# Fitting a nanobody to a helix-turn-helix domain

Some protein surfaces ask a binder to do two jobs at once. This one sets leucines and an alanine, which reward greasy contact, beside lysines, an arginine and acids, which reward matched charge. A side chain that suits one neighbor can easily offend the next.

The target is a helix-turn-helix domain-containing protein from Lysinibacillus, and the binder is a nanobody. Every structure and outcome described here was computed, not measured in a laboratory, so whether any of these designs really binds is unknown.

Target sequence: MYTFHLKSSQKTKLLIALKGLTLRSFASEIGISHSFLSQVLNEKRKPSAVVAKKIADGLGREMVDIFLVKTVDELPLEEVVKK

Starting nanobody: QVQLVESGGGLVQAGGSLKVSCAASGRVTSRSTLAWFRQAPGKEREFVSGIKPGGRTVYADSVKGRFTISRDNTKNTVSLQMDSLKPEDTAVYYCAALVLVPIGGGSYTEYLYWGQGTQVTVSS

This is the structural model for those sequences.
Amino acid sequence: MYTFHLKSSQKTKLLIALKGLTLRSFASEIGISHSFLSQVLNEKRKPSAVVAKKIADGLGREMVDIFLVKTVDELPLEEVVKK
Amino acid sequence: QVQLVESGGGLVQAGGSLKVSCAASGRVTSRSTLAWFRQAPGKEREFVSGIKPGGRTVYADSVKGRFTISRDNTKNTVSLQMDSLKPEDTAVYYCAALVLVPIGGGSYTEYLYWGQGTQVTVSS
């Protein structure tokens, strides 16, 4: 089983903003809920492969440009991202 | 090497104006997208404004009509003119640059670089 981790939350938010879209309008365009997109972009939830592809396609990027793919057996839980 | 140095932060009364600037150097060129983000205590860093290589500008809804981003390619600087300031605009303002960096074989990747930030405080 694979997990998908944003490479950079802030880069992804910038790319959405550069398209002239809010998080809400981008979520609508790619067919996911605004609440779920917000959770993914704030790293509160990890997307499925389907959702990760929808995000990358909506940005005109490849999944590997936006997400790091890990297997579940590689996951020590990293608890802290500071500054 | 990329360096981004913000300046111009300070204390201002609500309704006032302030201009913050960012001096860019190294791999930041006129072909780089430049942006301002801000972070208030206890909040996530949020997008404020961006300026693309062709000069097109983008603004967060919360600042449209009040903030104006501009760049001077001669001095390699980006500025944010902030008018009609509100206490809610109080934050550390960060300059950011989206830079294409070579990774070999004629390929490039995009990196987002950050300045150290400048404090803007709007008193009521």

Numbering runs sequentially along each chain, so the nanobody positions do not follow an antibody scheme. In the starting model, the binder's T33 (CDR1) and K52 (CDR2) met the target's L18. Framework residues F37 and F47 covered the target's L14, with F37 also on Q10 and F47 on A17. From CDR3, L98 touched the target's K11, L112 touched Q10 and K11, and E110 paired with R61. The binder's W114 rested on Q10.

## CDR1 and CDR2 at L18, CDR3 at K11 and R61

Trial 1 combined T to Y at position 33 with K to S at position 52. T33 had packed against the target's L18, while K52's side chain touched L18 and hydrogen-bonded to its backbone. Following these substitutions, the target was predicted to be bound far worse than by the baseline, which stayed the starting design. The model gave no trustworthy placement, so there are no new contacts to read. One likely factor is that serine is too short to replace lysine's reach.

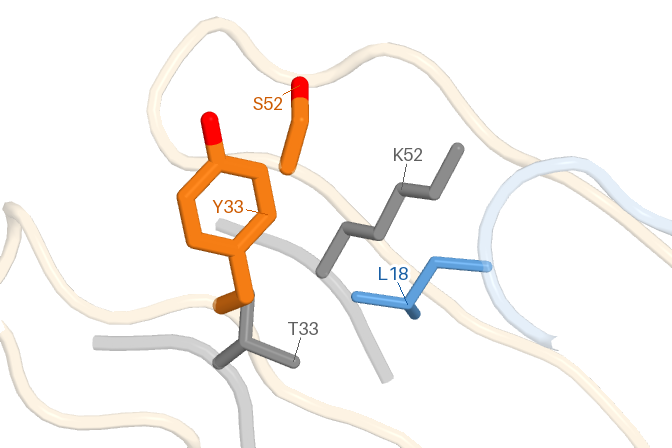
T to Y at position 33 and K to S at position 52, with old side chains in gray, new ones in orange and the target's L18 in blue. Dashes in these pictures mark polar contacts in a single prediction; the discussion ignores those that don't recur across predictions.

Trial 2 was E to D at position 110, in CDR3. E110 made a backbone hydrogen bond to the target's K11 and a salt bridge with R61. What this variant did to predicted binding, relative to the baseline, was improve it, and D110 was carried forward. The backbone bond remained, and the acid now bridged both K11 and R61. The shorter acid probably suits this pair of positive charges better.

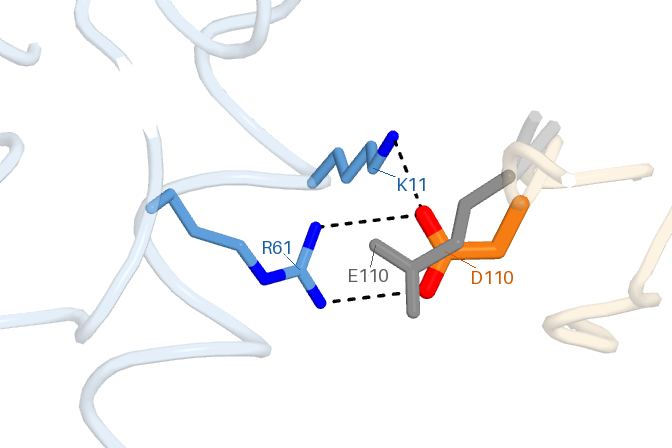
E to D at position 110, near the target's K11 and R61.

Trial 3 paired G to S at position 54, in CDR2, with D to E at position 110. G54 had no steady contact with the target; D110 held K11 and R61. Per the model, the pair probably lowers affinity by a large margin, so the baseline kept G54 and D110. No dependable pose emerged. Returning to glutamate alone would simply restore the starting design, so the serine probably contributed, though no contact shows how.

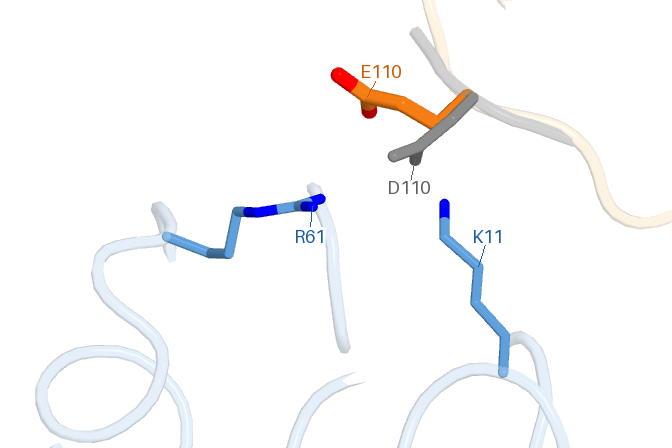
D to E at position 110, laid onto the earlier design's pose beside the target's K11 and R61.

## The CDR2 edge and the tip of CDR3

Trial 4 was V to A at position 58, where the valine had packed on the target's L18. Against the target, this variant was predicted to perform on par with the baseline, which was left unchanged. A58 touched both A17 and L18, and the binder's A35 gained contact with L14. Both side chains are small and nonpolar, which may be why the swap cost nothing.

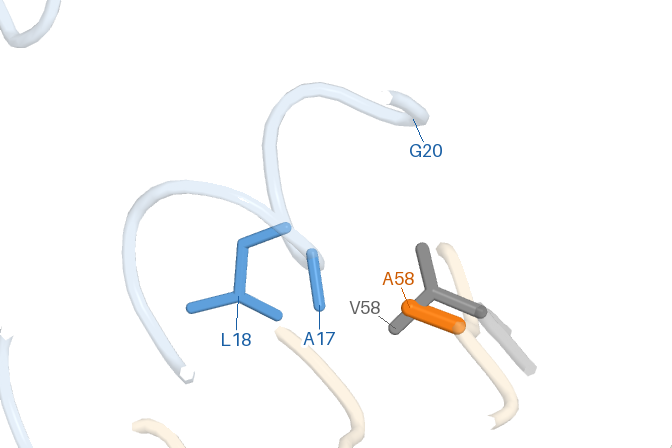
V to A at position 58, with the target's A17, L18 and G20.

Trial 5 joined K to Y at position 52 with D to E at position 110. K52 still bonded to L18's backbone and packed on that residue, and D110 still held K11 and R61. The model expected the target to associate far less readily with this variant, and the baseline stood. It could not position the binder reliably. Tyrosine lacks lysine's flexible, charged chain, a plausible handicap, but the two changes were not separated.

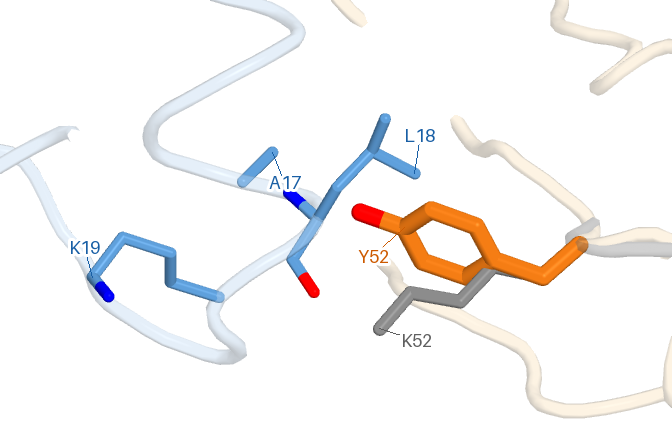
K to Y at position 52, laid onto the earlier design's pose near the target's A17, L18 and K19.

Trial 6 brought back V to A at position 58, now with T to I at position 109. V58 packed on L18, and T109 came only marginally close to K11. Think of the pair as a predicted upgrade to binding; both substitutions were carried forward. A58 again met A17 and L18, A35 reached L14, and I109 packed on the target's D65. The binder's R56 now hydrogen-bonded through its side chain to the backbones of L18 and K19, while K52 lost its bond to L18 and T33 its packing there. Since the alanine alone had been neutral, the gain depended on the isoleucine or on the combination.

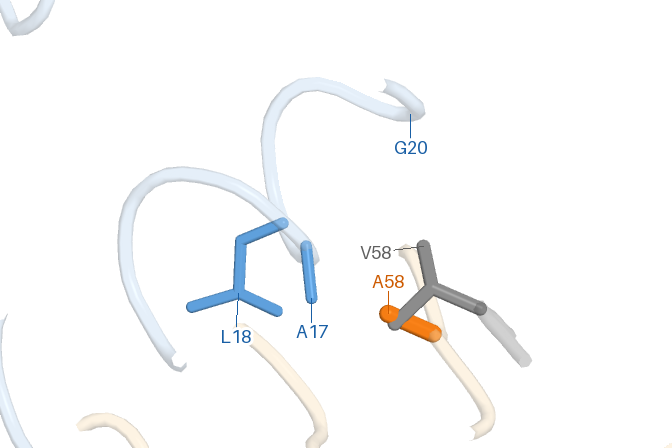
V to A at position 58, as modelled in the paired variant, with the target's A17, L18 and G20.

## The inner surface of CDR1 and CDR2

Trial 7 set T to P at position 33 beside G to Y at position 50. Both original residues made only slight contact with the target's L14 and L18. Following these substitutions, the target was predicted to be bound much worse than by the baseline, which did not change. The complex could not be modelled with confidence. Tyrosine is far bulkier than glycine, so crowding is a possible cause.

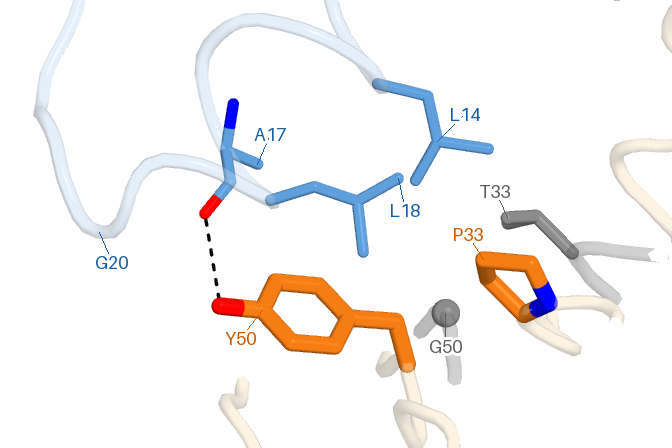
T to P at position 33 and G to Y at position 50, near the target's L14, A17, L18 and G20.

Trial 8 combined A to D at position 35 with I to S at position 51. A35 packed on the target's L14, and I51 lay at the fringe of L18. What the pair did to predicted binding was reduce it severely, so A35 and I51 remained in the baseline. The prediction offered no reliable arrangement. A charged aspartate is a poor match for a leucine, which probably hurt.

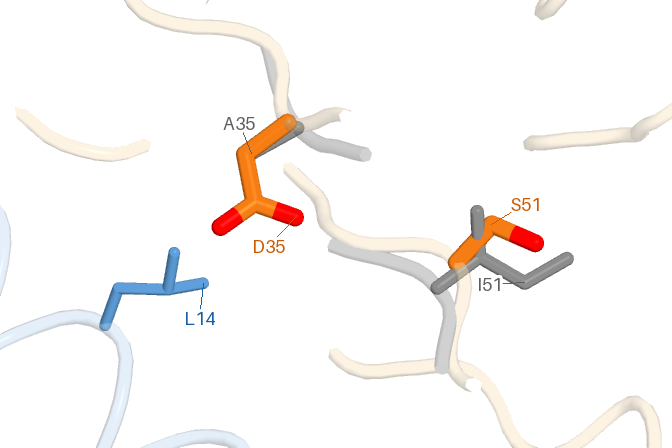
A to D at position 35 and I to S at position 51, laid onto the earlier design's pose by the target's L14.

## CDR3 over Q10, K11 and D65

Trial 9 put I to S at position 109 together with L to V at position 112. I109 packed on the target's D65, and L112 on Q10 and K11. Per the model, the pair probably lowers affinity sharply; the baseline was kept. No interface could be assigned with confidence. Both replacements are smaller, so lost contact area is a reasonable suspicion.

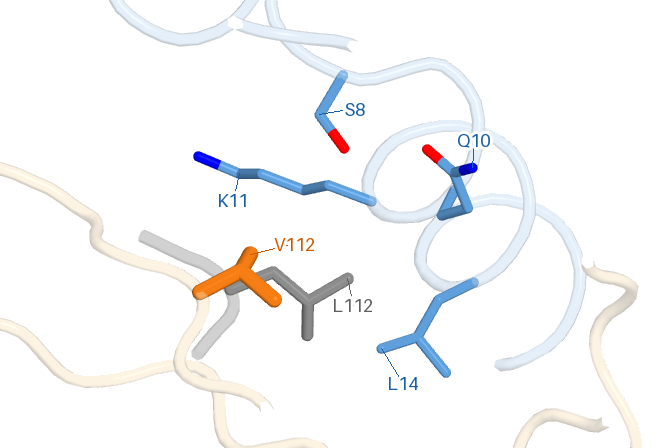
L to V at position 112, laid onto the earlier design's pose near the target's S8, Q10, K11 and L14.

Trial 10 made two changes to tryptophan: T to W at position 33 and L to W at position 112. T33 sat just within reach of L14 and L18, while L112 packed on Q10 and K11. Against the target, this variant was predicted to perform far worse than the baseline, which held. Its pose was unresolved. Tryptophan is much larger than either original, and there may not have been room.

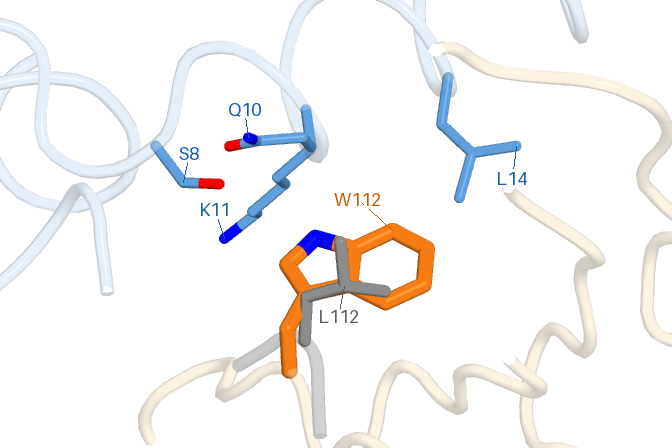
L to W at position 112, laid onto the earlier design's pose near the target's S8, Q10, K11 and L14.

Trial 11 changed L to A at position 98 and I to F at position 109. By this stage L98 packed on both K11 and L14, and I109 on D65. The model expected far weaker association than with the baseline, which again stayed as it was. There was no credible docked arrangement to inspect. Alanine offers much less greasy surface than leucine, though the phenylalanine may share the blame.

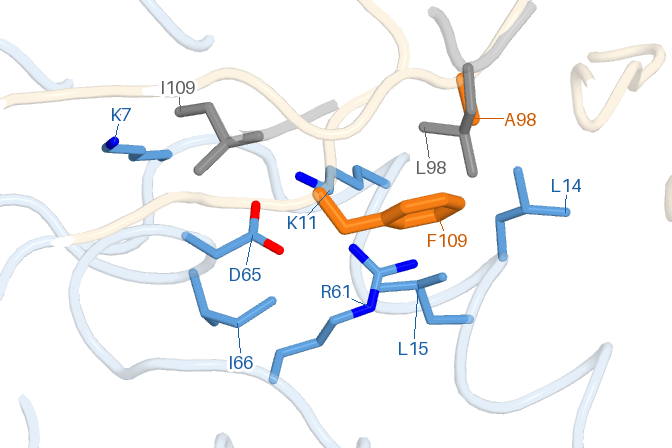
L to A at position 98 and I to F at position 109, laid onto the earlier design's pose among target residues including K11, L14 and D65.

## R56 and its neighbors

Trial 12 paired R to I at position 56 with A to F at position 58. R56 bonded to the backbones of L18 and K19 and packed on K19; A58 touched A17 and L18. Think of the pair as a predicted downgrade, plain rather than drastic, and not carried forward. The binder shifted: I56 had no steady contact, F58 met L18 and G20, and I109 lost D65. T33, F37 and K52 regained contacts, without making up the difference. Isoleucine's side chain cannot hydrogen-bond, which probably mattered.

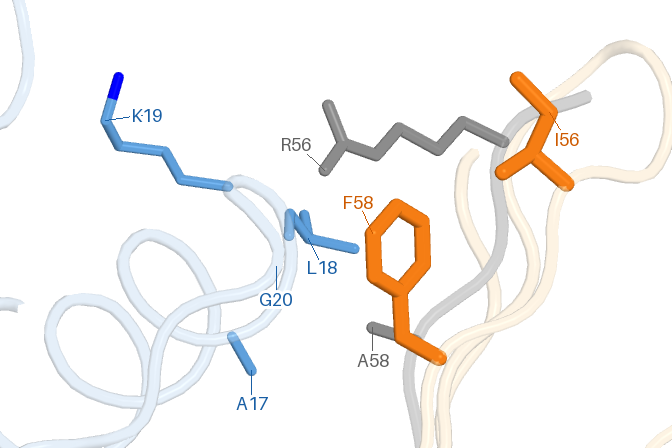
R to I at position 56 and A to F at position 58, with the target's A17, L18, K19 and G20.

Trial 13 joined R to F at position 56 with D to T at position 110. R56 held the L18 and K19 backbones; D110 held K11 and R61, despite lying near the like-charged D65. Following these substitutions, the target was predicted to be bound far worse than by the baseline, which kept both residues. The model found no pose worth trusting. The pair removed an arginine and an acid that both made polar contacts, a likely but undivided cost.

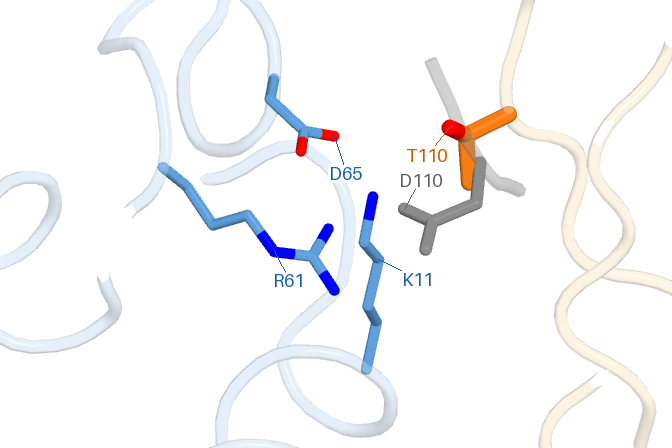
D to T at position 110, laid onto the earlier design's pose near the target's K11, R61 and D65.

## CDR3 from position 108 to 113

Trial 14 combined Y to R at position 111 with L to S at position 112. Y111 made marginal contact with the target's K7, and L112 packed on Q10 and K11. What the pair did to predicted binding was reduce it heavily, leaving the baseline in place. The binding mode was left undefined. Arginine near a lysine brings like charges together, one possible problem.

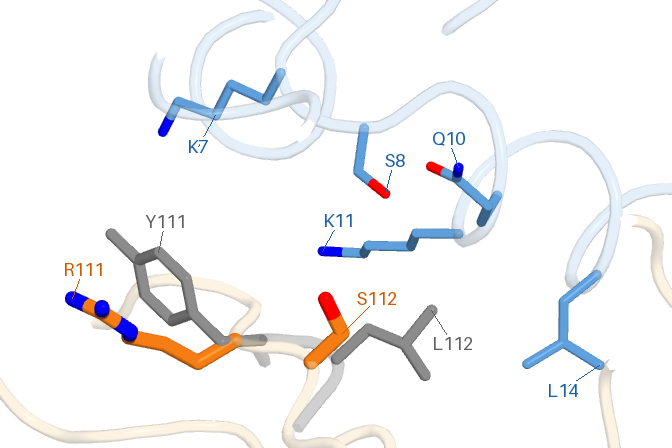
Y to R at position 111 and L to S at position 112, laid onto the earlier design's pose near the target's K7, S8, Q10, K11 and L14.

Trial 15 used D to G at position 110 and L to S at position 112. D110 still bridged K11 and R61, and L112 still covered Q10 and K11. Per the model, this pair probably lowers affinity by a wide margin, and the baseline survived. Once more, no placement was secure. Glycine has no charge to offer K11 or R61, a likely part of the loss.

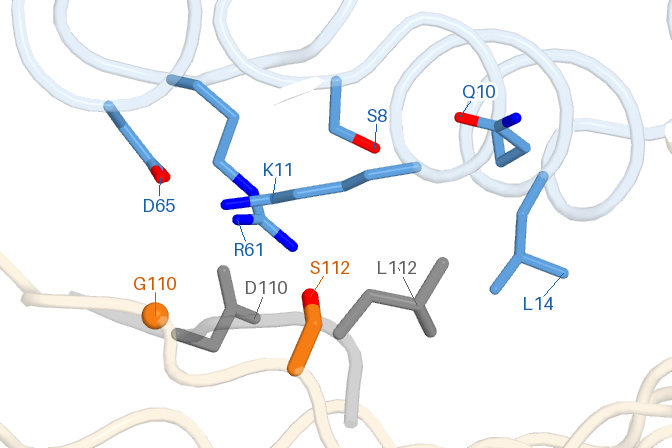
D to G at position 110 and L to S at position 112, laid onto the earlier design's pose near target residues including K11, R61 and D65.

Trial 16 was Y to R at position 108, where the tyrosine had no steady contact with the target. Against the target, this variant was predicted to perform far worse than the baseline, so Y108 stayed. The model lost confidence in the whole arrangement, and the earlier contacts do not explain why.

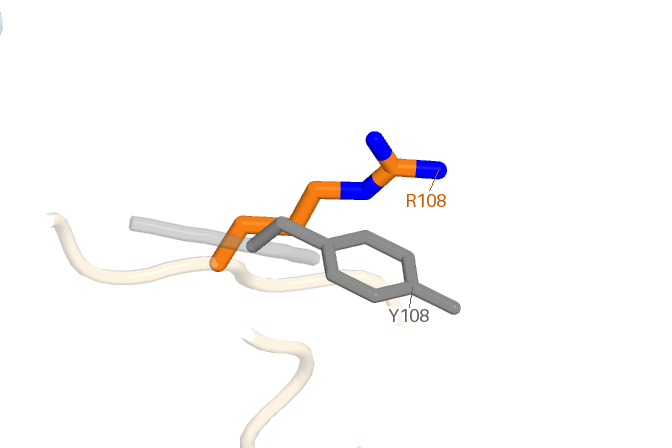
Y to R at position 108, laid onto the earlier design's pose, with no target residue close enough to be drawn.

Trial 17 made the same Y to R change at position 108, alongside Y to L at position 113. Neither tyrosine had a steady contact with the target. The model expected this variant to associate more readily than the baseline, and both substitutions were carried forward. R108 only grazed D65, and L113 still had no steady contact. D110 added a backbone hydrogen bond to D65, while R56 lost its packing on K19. Leucine at 113 evidently changed how arginine at 108 was tolerated, but the contacts do not show how.

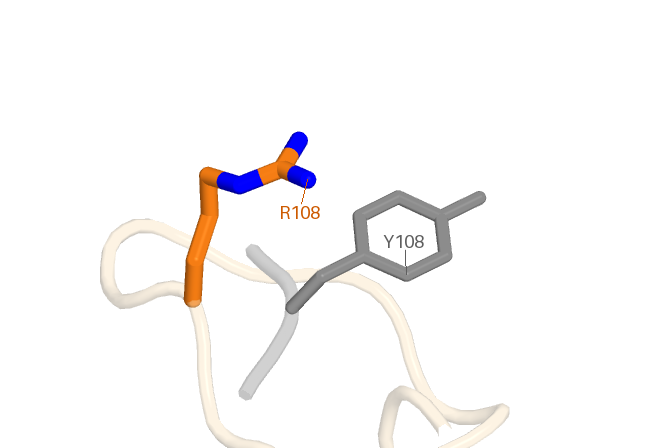
Y to R at position 108, as modelled in the paired variant, with no target residue close enough to be drawn.

## What this target wants from a binder

The trial 17 variant was the overall best. It was predicted to bind far better than the starting design, with moderate confidence in its interface.

Final nanobody: QVQLVESGGGLVQAGGSLKVSCAASGRVTSRSTLAWFRQAPGKEREFVSGIKPGGRTAYADSVKGRFTISRDNTKNTVSLQMDSLKPEDTAVYYCAALVLVPIGGGSRIDYLLWGQGTQVTVSS

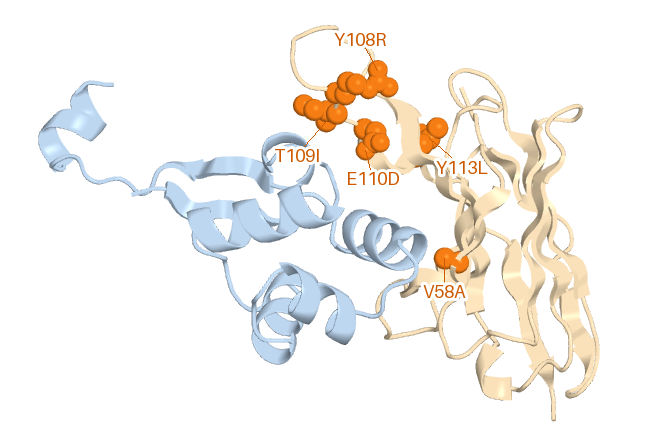
The whole final complex, with the target in pale blue, the binder in pale orange and the side chains that differ from the start as orange spheres.

The predictions favor an acid at binder position 110, facing the target's K11 and R61. Aspartate over glutamate is the clearest lesson, because that change was tested alone. Threonine and glycine there fell far behind, though each had a partner.

Around L14, A17 and L18, the predictions favor small, nonpolar side chains at positions 35 and 58. Valine and alanine were interchangeable at 58 when tested alone; phenylalanine there, and aspartate at 35, appeared only in losing pairs. Position 56 seems to want arginine, which can bond to the L18 and K19 backbones. Lysine at 52 also looks worth keeping, even though its own backbone bond proved dispensable.

On the CDR3 side, leucine is favored at 98 and 112, and isoleucine at 109. Smaller and larger replacements at 112 all lost, but always in company, so that advice is provisional. The same caution covers position 33, where tyrosine, proline and tryptophan all failed in pairs.

Finally, a residue without target contacts is not automatically free to change. Arginine at 108 was predicted to be harmful alone and part of an improvement with leucine at 113, so those two positions are best considered together.